Fitting a nanobody to a cytochrome c domain

A cysteine near the end of a helix, part of the motif that c-type cytochromes use to attach heme, sits in the middle of this binding site. The target is a cytochrome c domain-containing protein from Burkholderiales, and the binder is a 121-residue nanobody. Every structure here, and every gain or loss in binding, is a computational estimate rather than a measurement.

Target sequence: MKHALLSLSWLPMLLLAACHDAPPPPPGDLDVARAETLRPADAQLAAKYERACLSCHGVRSAAPLTGFAPAWKPRLAQGAEVLLTHAREGFNGMPAKGLCSDCTDDDLRGLIAFMSGPTP

Starting nanobody: DVQLQESGGGSVQAGGSLTLSCTASGLDGIVVFSGWYRQAPGKERELIATIFFGDGTYYKDSVQGRFIITRDNTGDNTKSTVTLQMNRLKPEDTAVYYCNTNQLGKRRLTWGQGTRVTVSS

Predicted complex (target, then binder):
């Protein structure tokens, strides 16, 4: 008499190491030093940047560093309107408008373009 | 002038817990963030946790779920205390831990002098 043994498939517990994009490298000292010097060319926009954005985006922090493309690439991939909405309304620890109460949407677009642009 | 003082470092066995504190004094504006970095021997200083204005947080993946950053929101407007609760510590967590902070409109970060954490297996 044959006993059919149901083979339990010993599926090794596949840790699904899903292939996913590596996290961006952190900024180095040179990236931070460069960010500390970058300013929008327009003087009024530069004043808004210094007052409201620089203290997070122009120094070491968890915020994406100004002029540091690896931090901005995944954000830019979300699209310009998403970035504007996040900046206007606040997102993931960024307060609404970065506490720039007098920034218009056009100011925010210009600030995002400045901070997310490639290094000169 | 803003001054930072870290405390709470020490030696602990793997699996243990420590609480670090960072007290800022001399504040004269809105604190936009405070953060914790660490530097292991022979390695670069790395960001591990941040608390933002409005209490949003960031954690490095290697500490997510084990470390908790909080801020004391009571008391004197010229002072602030930020804590880092470190649970389920591993030998890899051995480092000097530094806090930093920045206020709205300031161009230079304020850093503490560091507190040493040693985790033995």
């Amino acid at each position: 008499m044959k006993h059919a043994l149901l083979s339990l498939s010993w599926l090794p517990m596949l840790l699904l190491a899903a292939c996913h994009d590596a996290p961006p490298p952190p900024p180095g000292d040179l990236d931070v030093a460069r960010a500390e010097t970058l300013r929008p060319a327009d003087a009024q926009l530069a004043a808004k940047y210094e007052r409201a954005c620089l203290s997070c985006h122009g120094v070491r922090s968890a915020a994406p560093l100004t002029g540091f493309a690896p931090a901005w690439k995944p954000r830019l991939a979300q699209g310009a309107e998403v970035l504007l909405t996040h900046a206007r309304e606040g997102f993931n620890g960024m307060p609404a408008k970065g506490l720039c109460s007098d920034c218009t949407d056009d100011d925010l677009r210009g600030l995002i373009a400045f901070m997310s642009g490639p290094t000169p | 002038d803003v001054q930072l003082q870290e405390s709470g470092g020490g030696s602990v066995q793997a699996g243990g817990s420590l609480t670090l504190s960072c007290t800022a004094s001399g504040l004269d504006g809105i604190v936009v963030f405070s953060g914790w970095y660490r530097q292991a021997p022979g390695k670069e200083r790395e960001l591990i946790a941040t608390i933002f204005f409005g209490d949003g947080t960031y954690y490095k993946d290697s500490v997510q779920g084990r470390f908790i950053i909080t801020r004391d929101n009571t008391g004197d407007n010229t002072k602030s205390t930020v804590t880092l609760q470190m649970n389920r510590l591993k030998p890899e967590d051995t480092a000097v831990y530094y806090c930093n902070t920045n206020q709205l409109g300031k161009r230079r970060l304020t850093w503490g002098q560091g507190t040493r954490v040693t985790v033995s297996s």

Residues are numbered sequentially along each chain, not by an antibody scheme. At the start, the nanobody's first binding loop, CDR1, covers that cysteine, target Cys56. CDR2 lies against the target loops carrying Ala62 and Pro95, while CDR3 follows the helix around target Ser55. Each round changes the incumbent, the best nanobody so far.

Round 1. Is Phe52 to Leu better, worse or a tie? Prediction: far worse. In CDR2, the phenylalanine rests against target Ala62 and Gly93, and with leucine no reliable binding pose emerges. Such small target residues probably offer a flat surface that suits a ring better than a branched chain.

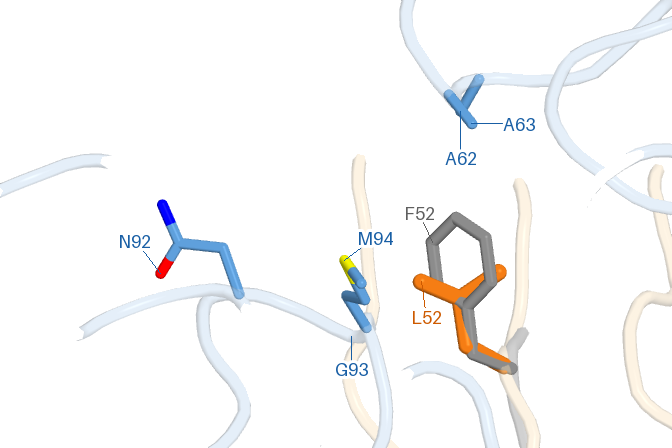
Phe52 to Leu, overlaid on the earlier pose near target Ala62 and Gly93, with the old side chain gray, the new one orange and the target's residues blue. Here and below, any dashes link polar atoms that lie close in one sampled model; the text counts only contacts that most of the models share.

Round 2. Do Asn100 to Glu, Asn102 to Leu and Leu104 to Ser leave binding unchanged? Prediction: no, it drops sharply. These CDR3 changes remove the side chain that hydrogen bonds to the target's Ser55 backbone (Asn102), the one touching target Ala52 and Leu99 (Leu104), and one grazing target Arg60 (Asn100). The variant cannot be placed with confidence, and the blame cannot be divided.

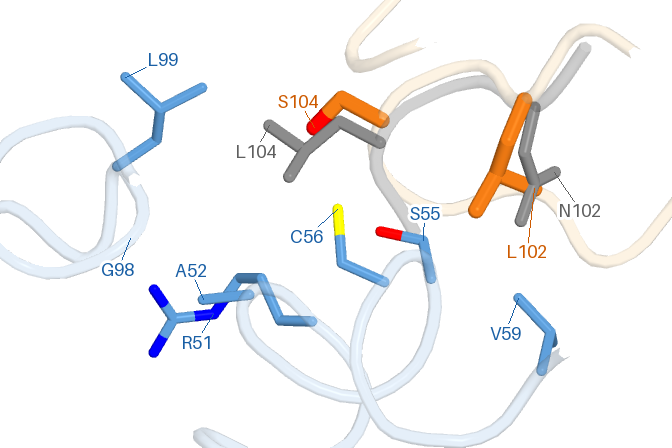
Leu104 to Ser and Asn102 to Leu on the earlier pose, near target Ala52, Ser55 and Leu99.

Round 3. Briefly, what do Thr50 to Ile and Lys106 to Thr do to binding? Prediction: impair it severely. Thr50 in CDR2 sits against target Ala62, while Lys106 in CDR3 only brushes target Ser55. Isoleucine may crowd the alanine, but with paired changes and no dependable pose, that is a guess.

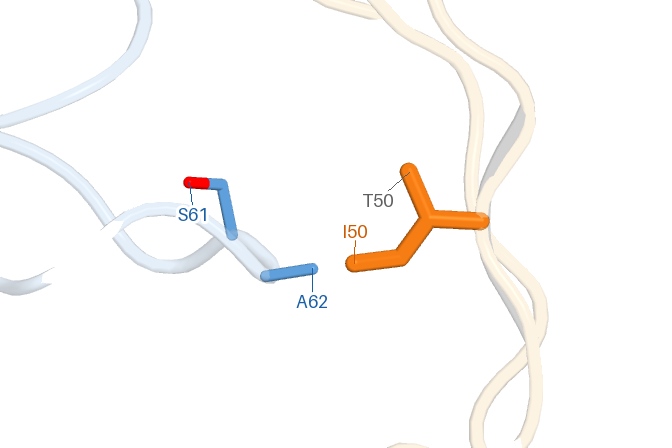
Thr50 to Ile on the earlier pose, beside target Ser61 and Ala62.

Round 4. Better, worse or a tie for Tyr58 to Glu? Prediction: better. This CDR2 position gives up most of its contact with target Ala62, and binder Val32 leaves target Ser55. Meanwhile, the nanobody's framework residues Tyr37 and Glu44 gain hydrogen bonds to the backbones of target Arg60 and Asp29, respectively, though Glu44 also nears Asp29's like charge. The benefit may come from a small resettling of the nanobody. Glu58 joins the incumbent.

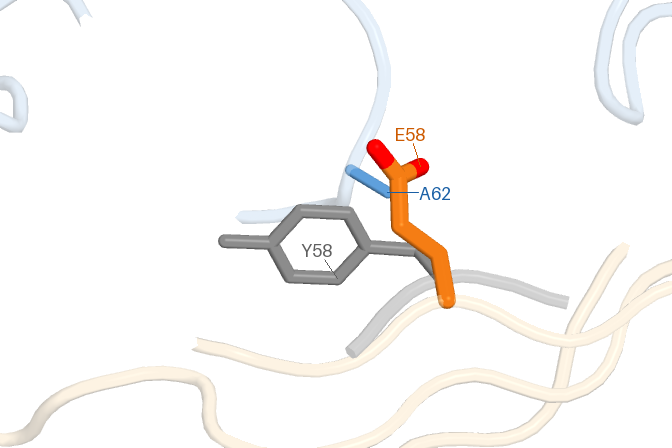
Tyr58 to Glu beside target Ala62.

Round 5. Do Ser34 to Thr and Leu104 to Tyr leave binding unchanged? Prediction: no, it goes down. Tyrosine keeps leucine's contacts with target Ala52 and Leu99, lies against target Arg51, and hydrogen bonds to both that arginine and the Leu99 backbone. Binder Ile30 also reaches Leu99, while position 34 in CDR1 has no lasting contact either way. The richer contacts do not explain the loss.

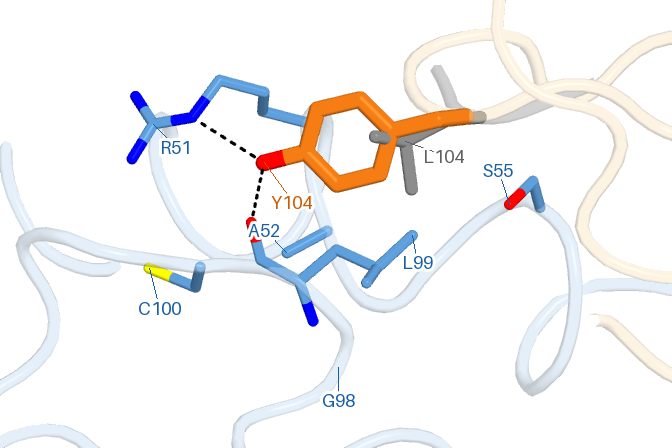
Leu104 to Tyr among target Arg51, Ala52 and Leu99.

Round 6. In short, how does Ile30 to Phe affect binding? Prediction: it impairs it. The larger CDR1 side chain settles on target Leu99, which isoleucine only skims, but binder Phe53 loses its own contact there. The rings may be competing for one leucine.

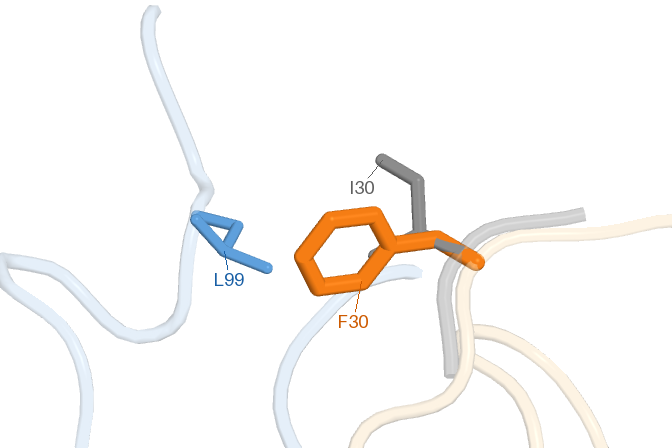
Ile30 to Phe beside target Leu99.

Round 7. Is Val32 to Met with Leu109 to Ala better, worse or a tie? Prediction: better. In CDR1, valine touches target Cys56, whereas methionine extends to target Pro95 and Leu99 as well, a nonpolar patch that plausibly suits its long, flexible chain. In CDR3, alanine keeps target Val59 but releases Arg60.

Nearby, binder Tyr37 leaves target Arg60 to hydrogen bond with the Ser61 backbone, and binder Asn100 takes over the Arg60 backbone. Binder Asn102 closes against target Ser55, while binder Glu44 loses its hydrogen bond. Either change could be responsible for the gain, and both carry forward.

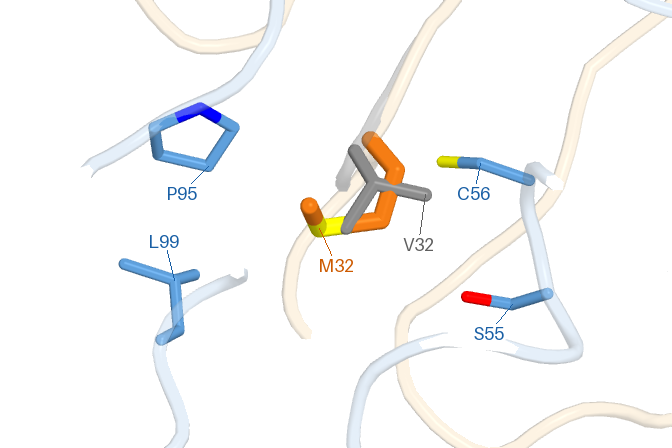
Val32 to Met with target Cys56, Pro95 and Leu99.

Round 8. Does binding stay the same with Phe33 to Asn and Asn102 to Tyr? Prediction: no, it falls steeply. Binder Phe33 spans target Cys56, Val59 and Ser61, and binder Asn102 fits against target Ser55, bonding to its backbone. No convincing pose remains, perhaps because one change strips away nonpolar cover while the other forces a ring into a tight polar spot.

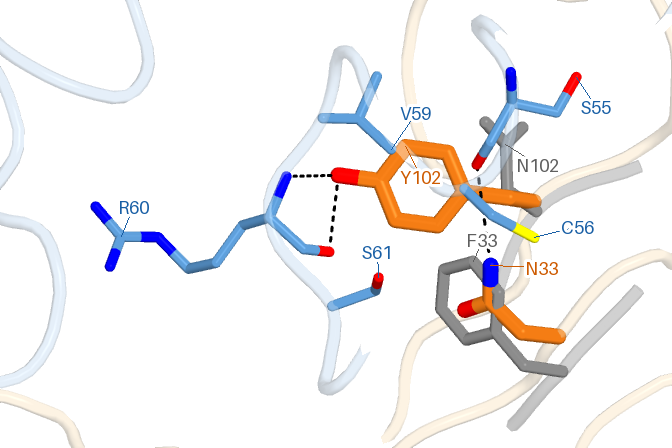
Phe33 to Asn and Asn102 to Tyr near target Ser55, Cys56, Val59 and Ser61.

Round 9. Briefly, what do Gly105 to Val, Lys106 to Arg and Arg107 to Ser do to binding? Prediction: impair it greatly. Binder Arg107 forms a salt bridge with target Glu50 and leans on Leu54, and serine does neither. The new Arg106 picks up that leucine, while Val105 grazes only target Arg51. The contacts that binder Tyr37, Asn100 and Asn102 gain in round 7 also disappear, so the missing salt bridge is only one possible cause.

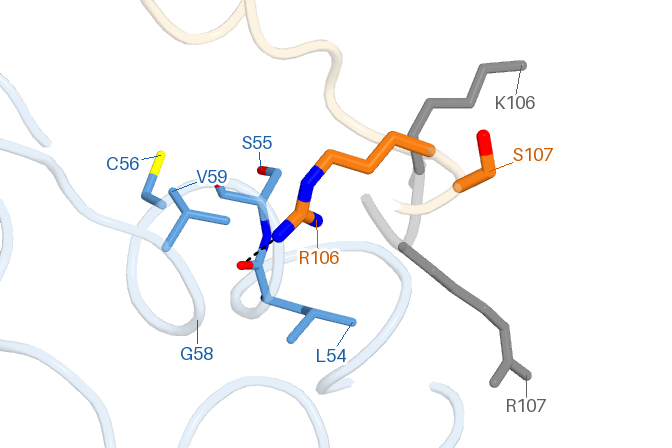
Arg107 to Ser and Lys106 to Arg near target Leu54 and Ser55, with the old binder overlaid on the new pose.

Round 10. Better, worse or a tie for Ser34 to Thr, Leu104 to Tyr and Lys106 to Arg? Prediction: better. Tyrosine retains target Ala52 and Leu99, adds Arg51 and hydrogen bonds to the Leu99 backbone. Next door, binder Gly105 gains a backbone-to-backbone hydrogen bond with target Arg51. Binder Thr34 makes no steady contact, and Arg106, like the lysine, only brushes target Leu54 and Ser55.

The first two changes lose in round 5, so their value seems to depend on context: Arg106, the Met32 and Ala109 now present, or both. All three changes enter the incumbent.

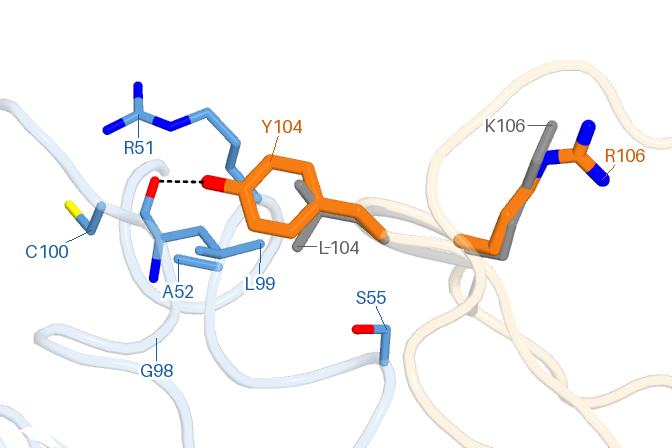
Leu104 to Tyr and Lys106 to Arg, with target Arg51, Ala52, Ser55 and Leu99.

Round 11. Do Phe53 to His, Glu58 to Gln and Tyr104 to Leu leave binding unchanged? Prediction: no, it goes far down. Binder Phe53 covers target Pro95 and Leu99, binder Tyr104 also holds Leu99, and binder Glu58 hardly reaches target Ala62 and Asn92. The variant's placement is uncertain. Replacing both rings around Leu99 is a plausible cause, though the lost charge could matter too.

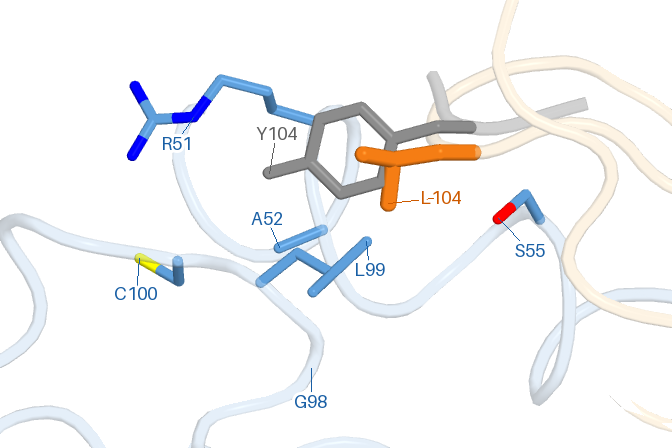
Tyr104 to Leu on the earlier pose, near target Arg51, Ala52 and Leu99.

Round 12. In brief, how does Gln103 to Ile affect binding? Prediction: it impairs it badly. Both side chains merely skim target Ser55. Yet binder Tyr37 and Asn100 lose their hydrogen bonds to target Ser61 and Arg60, and binder Asn102 loosens against Ser55, while binder Glu44 moves up to target Gly28 and Asp29. Isoleucine branches close to the backbone and may reshape CDR3.

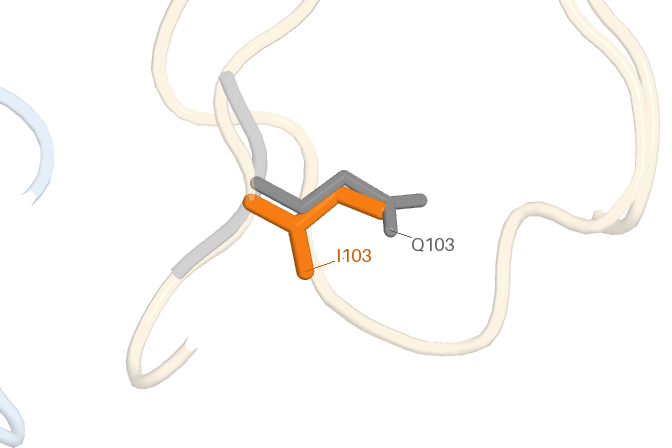
Gln103 to Ile, with no target residue close enough to draw.

Round 13. Is Gln103 to Gly with Tyr104 to Arg better, worse or a tie? Prediction: far worse. The glutamine has little contact to lose, but the tyrosine bridges target Arg51, Ala52 and Leu99. No trustworthy pose results. Arginine may be repelled by Arg51, and glycine may leave the loop too flexible.

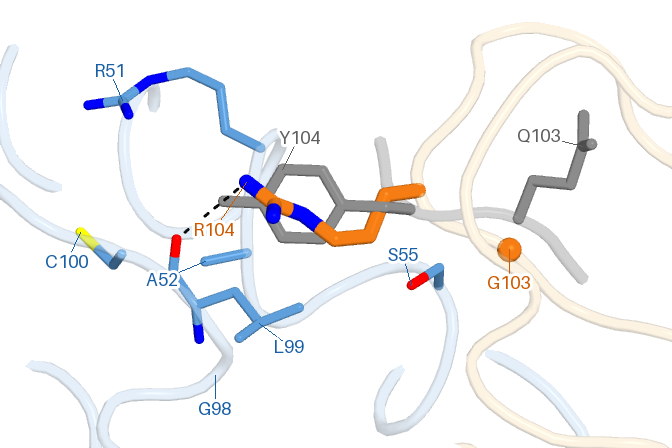
Tyr104 to Arg and Gln103 to Gly near target Arg51, Ser55 and Leu99.

Round 14. Does binding hold steady with Gly105 to Lys, Arg107 to Ser and Ala109 to Ser? Prediction: no, it drops heavily. In the incumbent, these positions supply the backbone bond to target Arg51, the salt bridge to target Glu50 and a nonpolar contact with target Val59. Any of them could suffer, and the modelled complex is too uncertain to show which.

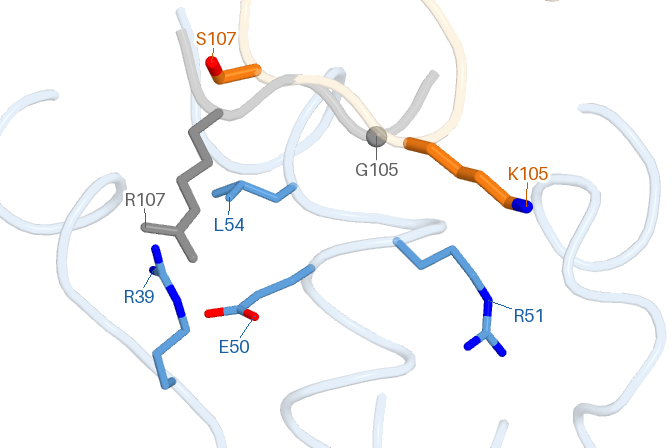
Arg107 to Ser and Gly105 to Lys with target Arg39, Glu50, Arg51 and Leu54.

Round 15. Briefly, what do Phe52 to Lys, Gly105 to Arg and Arg107 to Phe do to binding? Prediction: impair it severely. A charge replaces the ring over target Ala62 and Gly93, and another arrives beside target Arg51. Removing binder Arg107 should ease repulsion from target Arg39, but it forfeits the salt bridge to target Glu50. The combination finds no reliable pose.

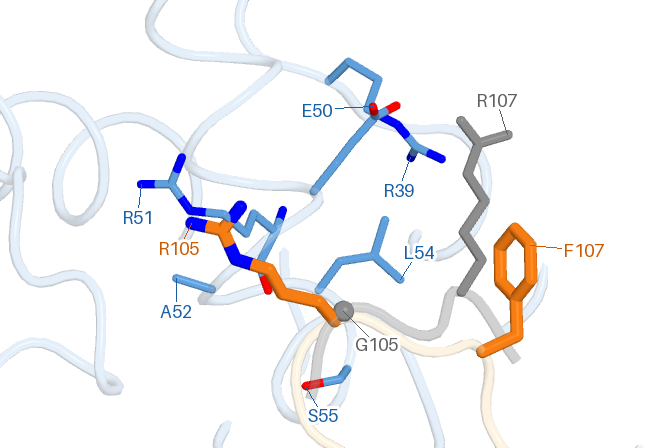
Arg107 to Phe and Gly105 to Arg on the earlier pose, near target Arg39, Glu50 and Arg51.

Round 16. Better, worse or a tie for Arg108 to Lys? Prediction: worse. This CDR3 arginine forms a salt bridge with target Glu36, whereas lysine lies against target Val59 instead. The charge is the same, so arginine's longer reach and broad hydrogen-bonding tip are probably what count.

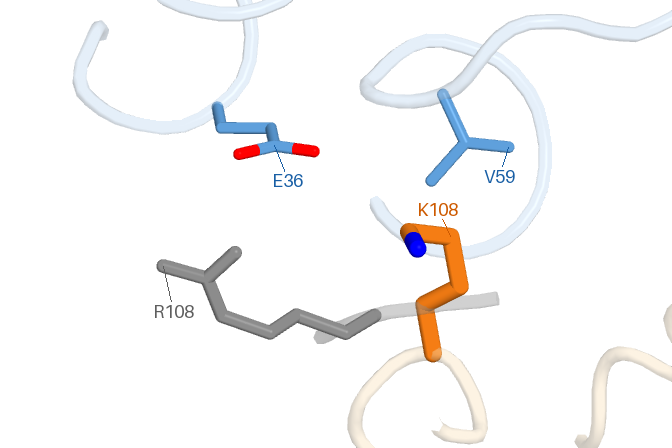
Arg108 to Lys with target Glu36 and Val59.

Round 17. Do Phe33 to Leu, Gly105 to Leu and Arg107 to Ile leave binding unchanged? Prediction: no, it falls sharply. The changes shrink the cover over target Cys56, Val59 and Ser61, add bulk beside target Arg51 and remove the partner of target Glu50. No credible pose emerges, suggesting that nonpolar character alone cannot replace this mix of shape and charge.

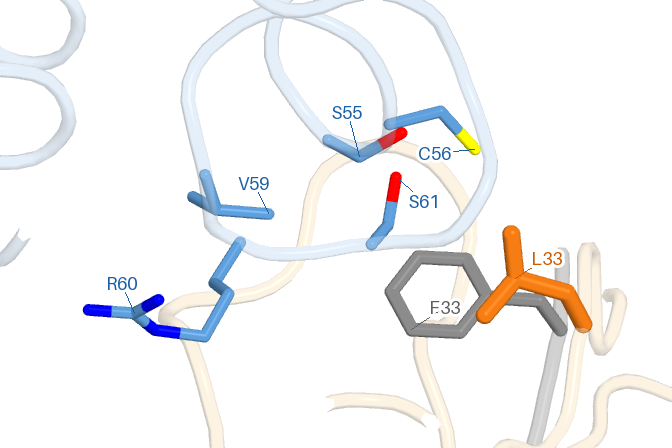
Phe33 to Leu beside target Cys56, Val59 and Ser61.

The best design overall is the incumbent from round 10, carrying Val32 to Met, Ser34 to Thr, Tyr58 to Glu, Leu104 to Tyr, Lys106 to Arg and Leu109 to Ala. It is predicted to bind far better than the start, with a confidently modelled interface.

Final nanobody: DVQLQESGGGSVQAGGSLTLSCTASGLDGIVMFTGWYRQAPGKERELIATIFFGDGTEYKDSVQGRFIITRDNTGDNTKSTVTLQMNRLKPEDTAVYYCNTNQYGRRRATWGQGTRVTVSS

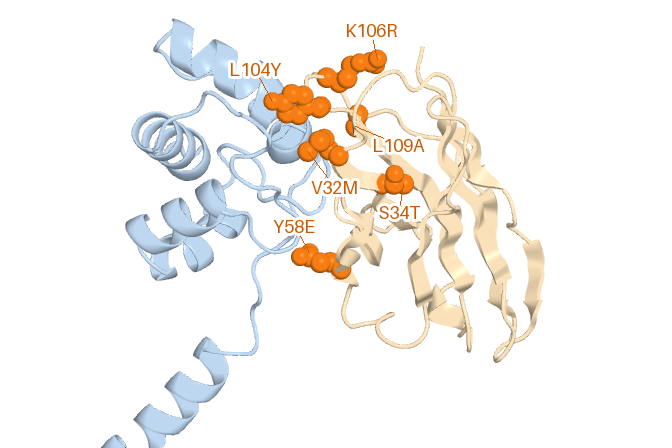
The final complex, with the target pale blue, the binder pale orange and the side chains that differ from the start as orange spheres.

So what does this target want? The predictions favor nonpolar cover across the middle of the site: binder Met32 and Phe33 around target Cys56, binder Phe52 over target Ala62 and Gly93, and binder Phe53 on target Pro95 and Leu99. Around that core, they favor hydrogen bonds to the target backbone from binder Tyr37, Asn100, Asn102 and Gly105, and arginines at binder positions 107 and 108 to meet target Glu50 and Glu36. Glutamate is preferred to tyrosine at binder position 58, while binder Tyr104 and Ala109 are supported only in combination with other changes.

The predictions argue against leucine at binder position 52, phenylalanine at 30, isoleucine at 103 and lysine at 108. Every variant that replaces binder Phe33, Asn102, Gly105 or Arg107 also fares far worse, though none of those is tested alone. Added contacts do not always improve predicted binding here, so each change is best judged together with what it does to its neighbors.